# Substitutions in a minibinder against RecX

The target is the regulatory protein RecX from Pseudomonadota: MRKRPKPSNNYDDEPDSPGIEAPAFERNDVRRAAMNLLARREYGRAELSGRLAGKGMPESLVAEVLDELTAEGLQSDVRFAEAFVQARVGRGQGPVRIRMELERRGVSGDTLENALEDSETDWPKLAGAVRRKRFGGEQPGDFRERARQMRFLQYRGFTADHIRGALGDDD

The starting design is a 66-residue minibinder: DYREAFERALESLRARGVRILEVNPASIRSGRLLVKVELDGREYFLLLRATDEGVRIEIVFEGKEA

Co-folded model of the target and the binder:
Amino acid sequence: MRKRPKPSNNYDDEPDSPGIEAPAFERNDVRRAAMNLLARREYGRAELSGRLAGKGMPESLVAEVLDELTAEGLQSDVRFAEAFVQARVGRGQGPVRIRMELERRGVSGDTLENALEDSETDWPKLAGAVRRKRFGGEQPGDFRERARQMRFLQYRGFTADHIRGALGDDD
Amino acid sequence: DYREAFERALESLRARGVRILEVNPASIRSGRLLVKVELDGREYFLLLRATDEGVRIEIVFEGKEA
């Protein structure tokens, strides 16, 4: 049993795996896979496309199906970004981290910024709640502890202004 | 709040023998709920939309036999 190689020079090693038939993907197969994902949660177009391509579906067919789903309102980057922000705010993440993670998922520009703005989140208040949950209600007692808490809130994605609001004026 | 209207609609579907498989609740605030269901061995994707008169149910894709 031998496989046929595909190099351009005529070096004879071979193999090819003759007769391997790739599964044919029809438009309805792609649409069904996309609908299965969308029935569980919202997806941004980039993430959904990557998931479908990861299943071996041709990129041009995926693009056509996603164009249809977007036109039908079944896929929406706007709804995805809104749902993402709500979930991450609920986990106590700040806007710097949320923005970075949305960008990684292919959401940027006005879609991203509108999702953050439309959440109407009071970021300093959220930072304060996150701080109290992690460290307790007492304010930090010295500079080293204050610095530690600020680093944690920065890691959670809050800005310096939000963190200042969460820790209040320094005494 | 649309949540109670959608829950009643889901219960009505269950009473008709529809089995709820997946629910995407992220669009509830927009008055939409995408649901994967099964009836008589076939899968469907339904879009539930809240209206002034109740909840409207549309089949947006008929899936494969379950």

The site on RecX comprises a helical stretch from N28 to R40, the loop residues R41 and E42, and a second region from E72 to Q86. Arginines surround its hydrophobic residues M35, L38, A39 and L74. The binder faces it with a sheet, loops and its second helix. All structures and changes in binding described here are computed, not measured.

## 1. E22N+S30Y

Binder E22, on strand 1, lies against target A39 and R40 and forms a salt bridge with the arginine. S30, in helix 2, has no lasting contact. E22N+S30Y leaves the design a stronger predicted binder, and it becomes the working design. N22 keeps the packing without the salt bridge, while Y30 reaches target R79 and E82 and hydrogen-bonds to E82. The ring's added reach is a plausible cause, though neither substitution is tested alone.

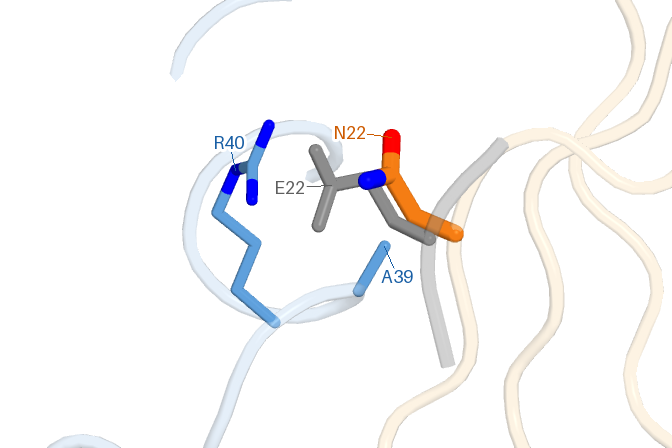
E22N beside target A39 and R40, with the old side chain gray, the new one orange and target residues blue. Only one of the repeated predictions is pictured each time, with dashes for its possible hydrogen bonds; only those that persist from model to model count as bonds in the text.

## 2. L34H+K64T

Binder L34, on strand 2, sits against target M35, L38 and A39, and loop residue K64 against the like-charged target R32. Per the model, L34H+K64T sharply lowers affinity. No reliable bound structure emerges, but a polar imidazole would be a poor match for leucine's hydrophobic surroundings.

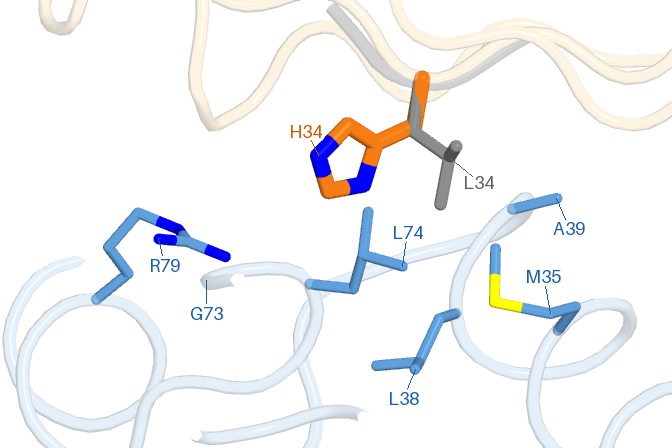
L34H with target M35, L38, A39, G73, L74 and R79.

## 3. A26Y+L34I

Binder A26, in helix 2, only grazes target E42 and A83, while L34 covers target M35, L38 and A39. The predicted call on A26Y+L34I is reduced binding. Y26 meets target A83 and I34 adds target L74 to leucine's partners, but binder N24 stops packing against target A39. Either the bulky ring or the β-branch may disturb the fit.

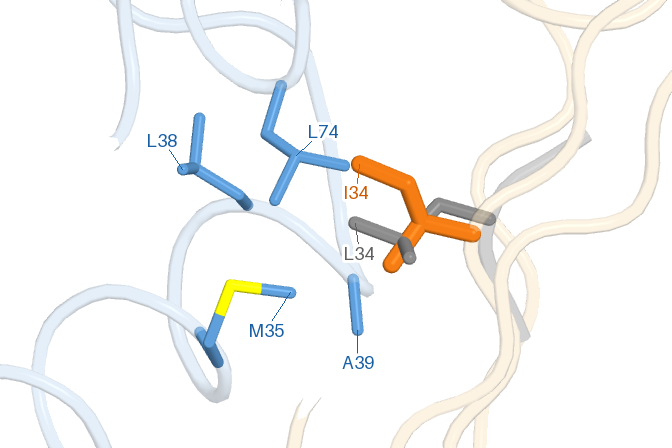
L34I with target M35, L38, A39 and L74.

## 4. S27T+L34A+F45H

Binder S27 brushes target E42. L34 and F45, the latter on strand 3, share target M35 and A39, with F45 also touching target N36. Once S27T+L34A+F45H is in the sequence, expected affinity is far lower. The model cannot place the mutant with confidence. Shortening one hydrophobic side chain and making its neighbour polar probably strips the cover from the target helix.

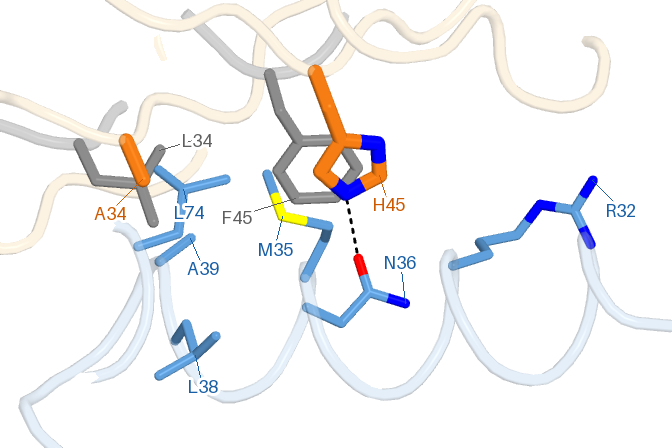
F45H and L34A with target R32, M35, N36, L38, A39 and L74.

## 5. V23A+D40R+V60M

In the binder's loops, V23 grazes target A39 and R40, and D40 has no steady partner. V60, on strand 4, touches target L74 and makes a backbone hydrogen bond to target R31. The V23A+D40R+V60M mutant is a better predicted binder than the working design and replaces it.

M60 keeps valine's contacts and extends to target M35 and E72, while A23 barely meets the target and binder R40 stays clear. Elsewhere, S27 bonds to target E42, binder R32 reaches target G73 and F61 reaches target M35, as N24 and K64 lose some contacts. The interface seems to settle differently, and no single substitution can be credited.

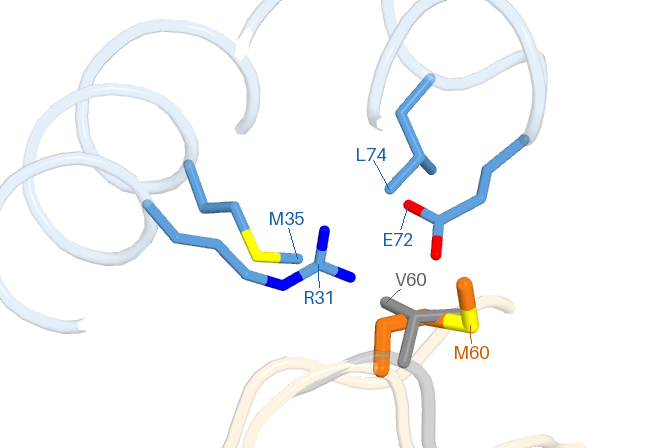
V60M with target R31, M35, E72 and L74.

## 6. A5Q+P25E+K64R

Binder A5 in helix 1, P25 in helix 2 and K64 have no steady target contact in the working design. After A5Q+P25E+K64R, predicted affinity is about the same, and the mutant is not kept. The new side chains also stay off the target. Gains by binder A23 and N24 around target L38 and A39 may offset losses at target E42 and M35.

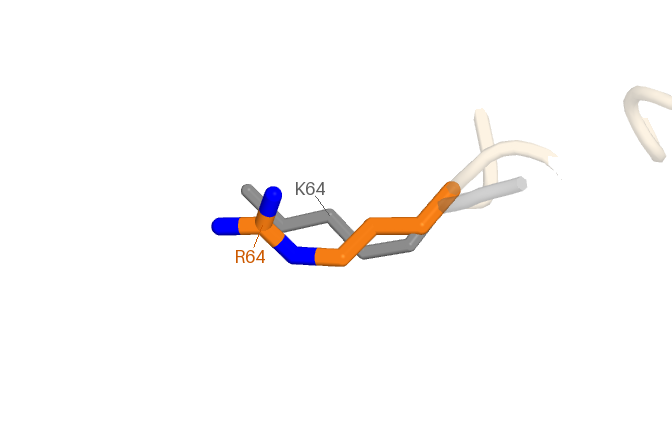
K64R, with no target residue close enough to draw.

## 7. R49K+E58R

Binder R49 and E58, on strands 3 and 4, make no lasting contact with RecX. R49K+E58R leaves the design a roughly equal predicted binder, so the working design stands. Neither new residue engages the target, which likely explains why even a charge reversal is tolerated.

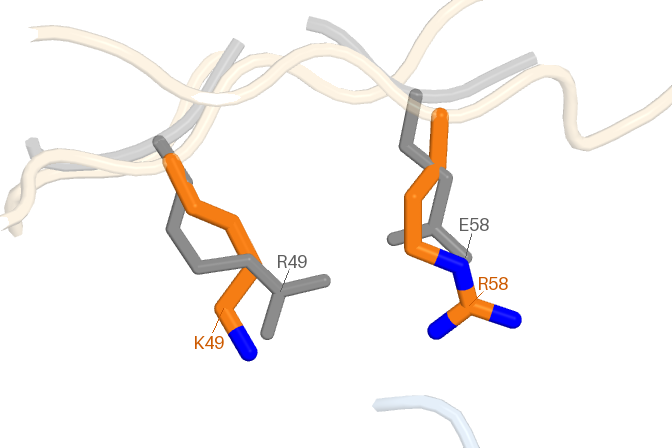
R49K and E58R, with no target residue near enough to show.

## 8. R29S+Y30D+R32T

Binder R29 hydrogen-bonds to target Q86, and Y30 engages target R79 and E82. Binder R32 bonds to the backbone of target G73 and lies against R79 despite their like charges. Per the model, R29S+Y30D+R32T greatly lowers affinity. D30 forms a salt bridge with target R79, but S29 and T32 touch nothing steadily, and L34 and F45 lose part of their packing. The ion pair apparently cannot make up for the reach of the longer side chains.

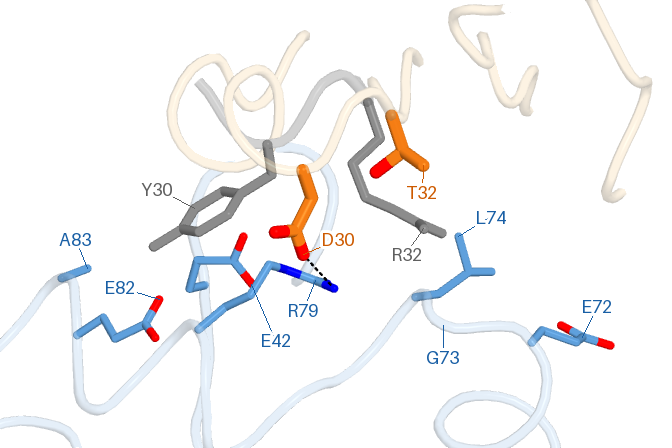
Y30D and R32T with target E42, G73, R79, E82 and neighbouring residues.

## 9. N22D+L39Y+M60V

Binder N22 rests on target R40, L39 on strand 2 has no partner, and M60 spans target M35, E72 and L74. For N22D+L39Y+M60V, the prediction is essentially unchanged binding, and the mutant is set aside. D22 packs as asparagine does, Y39 makes no contact, and V60 retains target M35, L74 and the bond to R31. This suggests that methionine alone does not explain the gain in trial 5.

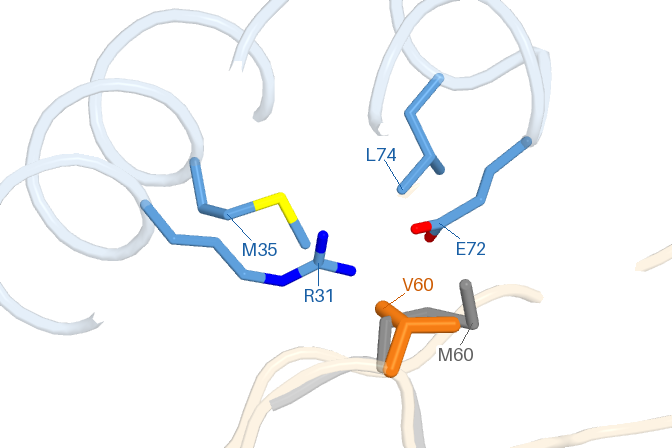
M60V with target R31, M35, E72 and L74.

## 10. N22H+N24H+R29A

Binder N22 touches target R40, and R29 bonds to target Q86. Loop residue N24 lies along target R40 and R41, with a backbone-to-backbone hydrogen bond to target A39. With N22H+N24H+R29A in place, expected affinity is lower. Both histidines keep these contacts and add hydrogen bonds to target R40, but A29 cannot reach Q86. That loss may be the cost, or the rings may fit less comfortably.

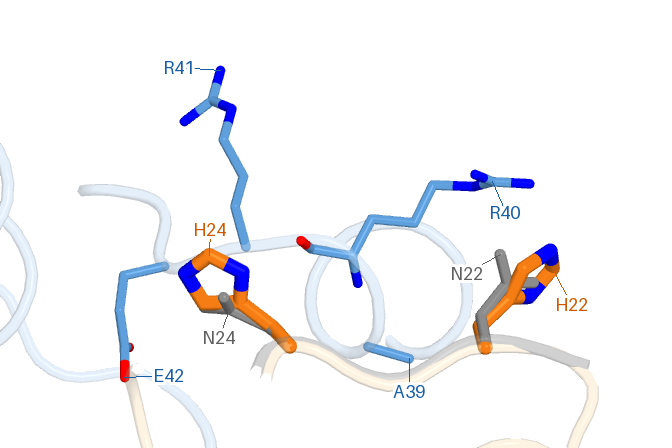
N24H and N22H with target A39, R40, R41 and E42.

## 11. R29E+Y30D+L34M

Binder R29 and Y30 hydrogen-bond to target Q86 and E82 respectively, and L34 fills the patch at target M35, L38 and A39. The R29E+Y30D+L34M mutant is predicted to bind far worse than the working design. Its placement is uncertain, so contacts offer no explanation. New carboxylates near target E82 could be repelled, and methionine may not reproduce leucine's shape.

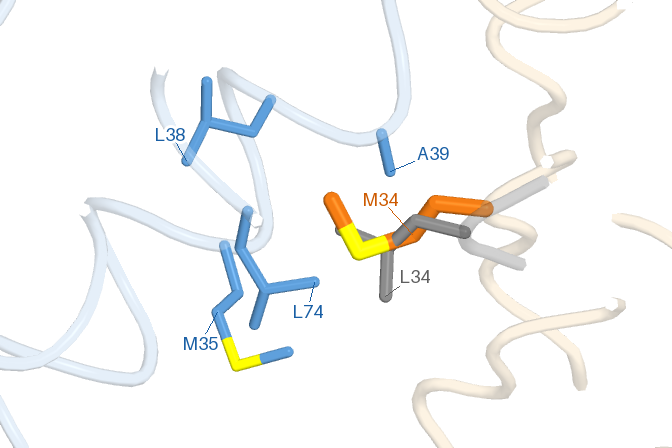
L34M with target M35, L38, A39 and L74.

## 12. A26S+K64R

Neither binder A26 nor K64 now holds a steady contact. After A26S+K64R, computed affinity is much the same, and neither substitution is carried forward. S26 and R64 stay unengaged, and a new bond from binder R32 to the backbone of target E72 brings no evident benefit.

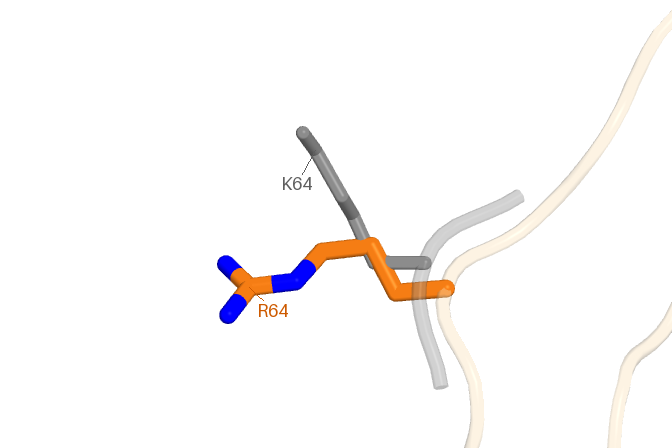
K64R, with no target residue within drawing distance.

## 13. N22A+A23V+R40D

Binder N22 packs against target R40, A23 skims target A39, and the binder's own R40 has no partner. N22A+A23V+R40D leaves the design a weaker predicted binder. A22 still touches target R40 and V23 gains a backbone bond to target A39. N24 replaces S27 in bonding to target E42, and F61 loses target M35. Two of these substitutions reverse trial 5, hinting that binder A23 or R40 helps indirectly, although N22A confounds the comparison.

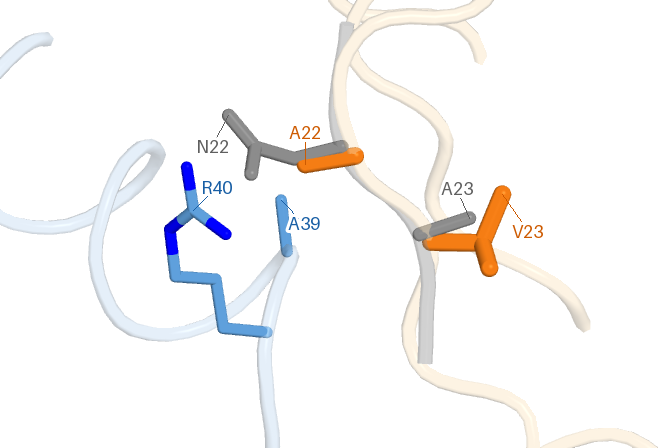
N22A and A23V with target A39 and R40.

## 14. Y30F+F45K

Binder Y30 packs against target R79 and bonds to target E82, while F45 covers target M35, N36 and A39. Per the model, Y30F+F45K lowers affinity steeply. No dependable complex is found. Phenylalanine lacks the hydroxyl for the E82 bond, but the greater penalty is probably a charged lysine on a largely nonpolar patch flanked by arginines.

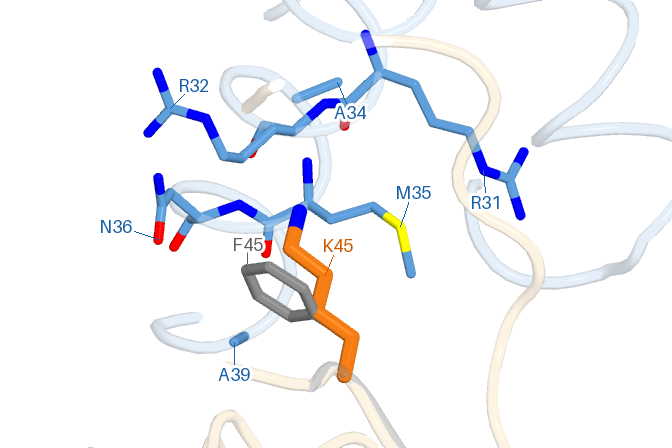
F45K, laid onto the working design's pose, with target R31, R32, A34, M35, N36 and A39.

## 15. A23I+R29W

Binder A23 is at the edge of target A39, and R29 bonds to target Q86. The predicted call on A23I+R29W is weaker binding. I23 only grazes target A39 and R40, and W29 finds no partner. Binder N22 and N24 gain contact with target A39, while S27 loses target E42 and both M60 and F61 lose target M35. The missing Q86 bond and a shift caused by the larger residue 23 are both plausible causes.

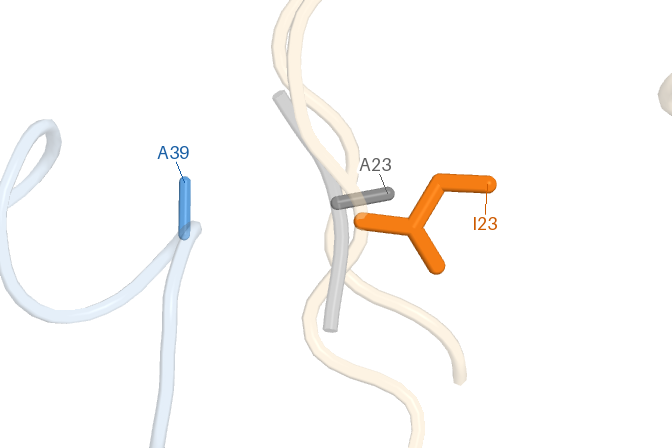
A23I with target A39.

## 16. A23L+N24L+F61H

Binder A23 and N24 lie along target A39 to R41. F61, on strand 4, nestles among target N28, R31, R32 and M35. Once A23L+N24L+F61H is introduced, expected affinity is much lower. L23 still makes little contact, L24 loses the backbone bond to target A39, and F45 also leaves A39. H61 keeps phenylalanine's partners and bonds to target N28. The loop may be displaced, or histidine may pack less well against the methionine and the arginine stems.

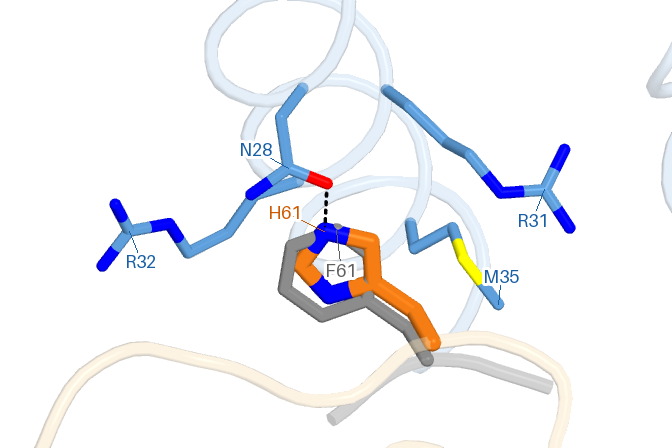
F61H with target N28, R31, R32 and M35.

## 17. Y30W+R32Y

Binder Y30 and R32 both lie against target R79, bonding to target E82 and G73 respectively. The Y30W+R32Y mutant is predicted to bind about as well as the working design, which stays. W30 preserves the E82 bond and adds target E42, while Y32 bonds to target E42 and R79 and removes the like-charge pairing. These gains may be cancelled as F45 loses target A39 and M60 loses target R31 and E72.

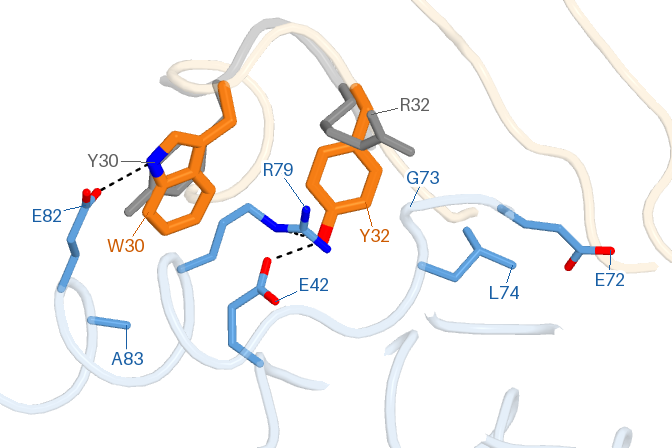
R32Y and Y30W with target E42, G73, R79, E82 and neighbouring residues.

## 18. N24Y+F45Y+M60V

Binder N24 follows target A39 to R41, F45 covers target M35, N36 and A39, and M60 reaches target M35, E72 and L74. After N24Y+F45Y+M60V, predicted affinity is far lower. The mutant has no trustworthy bound pose. Since V60 is tolerated in trial 9, suspicion falls on the tyrosines, which could crowd the loop or bury a hydroxyl against the target helix.

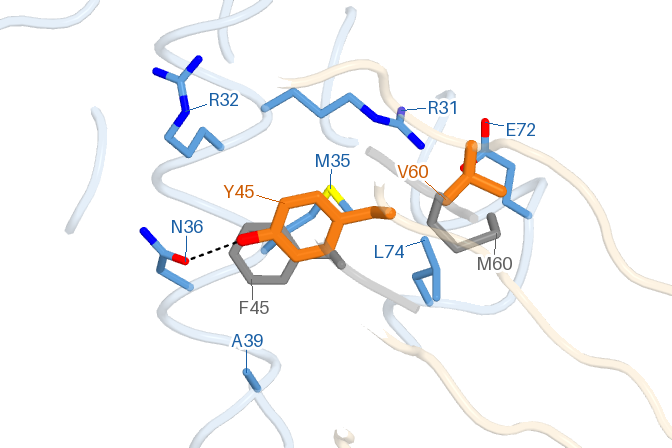
M60V and F45Y with target R31, R32, M35, N36, A39, E72 and L74.

## The resulting design

The best design is the mutant from trial 5, carrying E22N+V23A+S30Y+D40R+V60M. It is predicted to bind far better than the start, with a confidently modelled interface.

Its sequence is: DYREAFERALESLRARGVRILNANPASIRYGRLLVKVELRGREYFLLLRATDEGVRIEIMFEGKEA

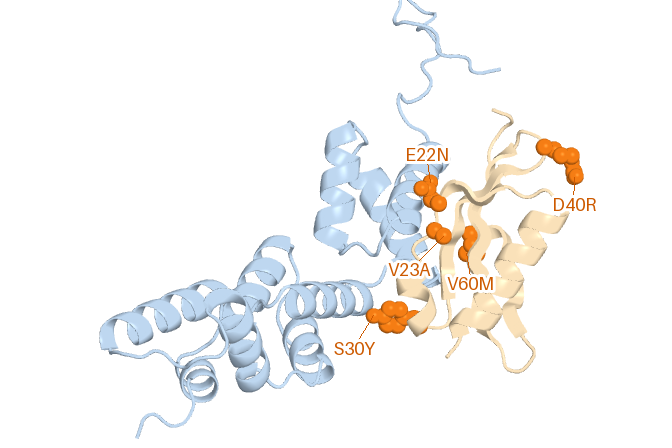
The final complex, with the target pale blue, the binder pale orange and the side chains that differ from the start as orange spheres.

## What RecX wants from a binder

The predictions favor hydrophobic cover over target M35, L38, A39 and L74, supplied by binder L34, F45, L47 and F61, with methionine or valine at 60 keeping its backbone bond to target R31. Every mutant that alters L34, F45 or F61 fares worse, though always with other substitutions present.

Around this core, they favor side chains long enough to reach polar partners: arginine at binder 29 for target Q86, and an aromatic hydrogen-bond donor at 30 for target R79 and E82. Binder 32 can be arginine, or tyrosine when paired with W30. The binder loop beside target A39 to R41 does best with the compact A23 and N24, and position 22 appears not to need a salt bridge. Binder positions 5, 25, 39, 49, 58 and 64 tolerate some change away from the interface.

The modelled results argue against polar or charged groups in the core, bulk at binder 23 and 24, and short side chains at 29, 30 and 32, even when the exchange offers a new salt bridge.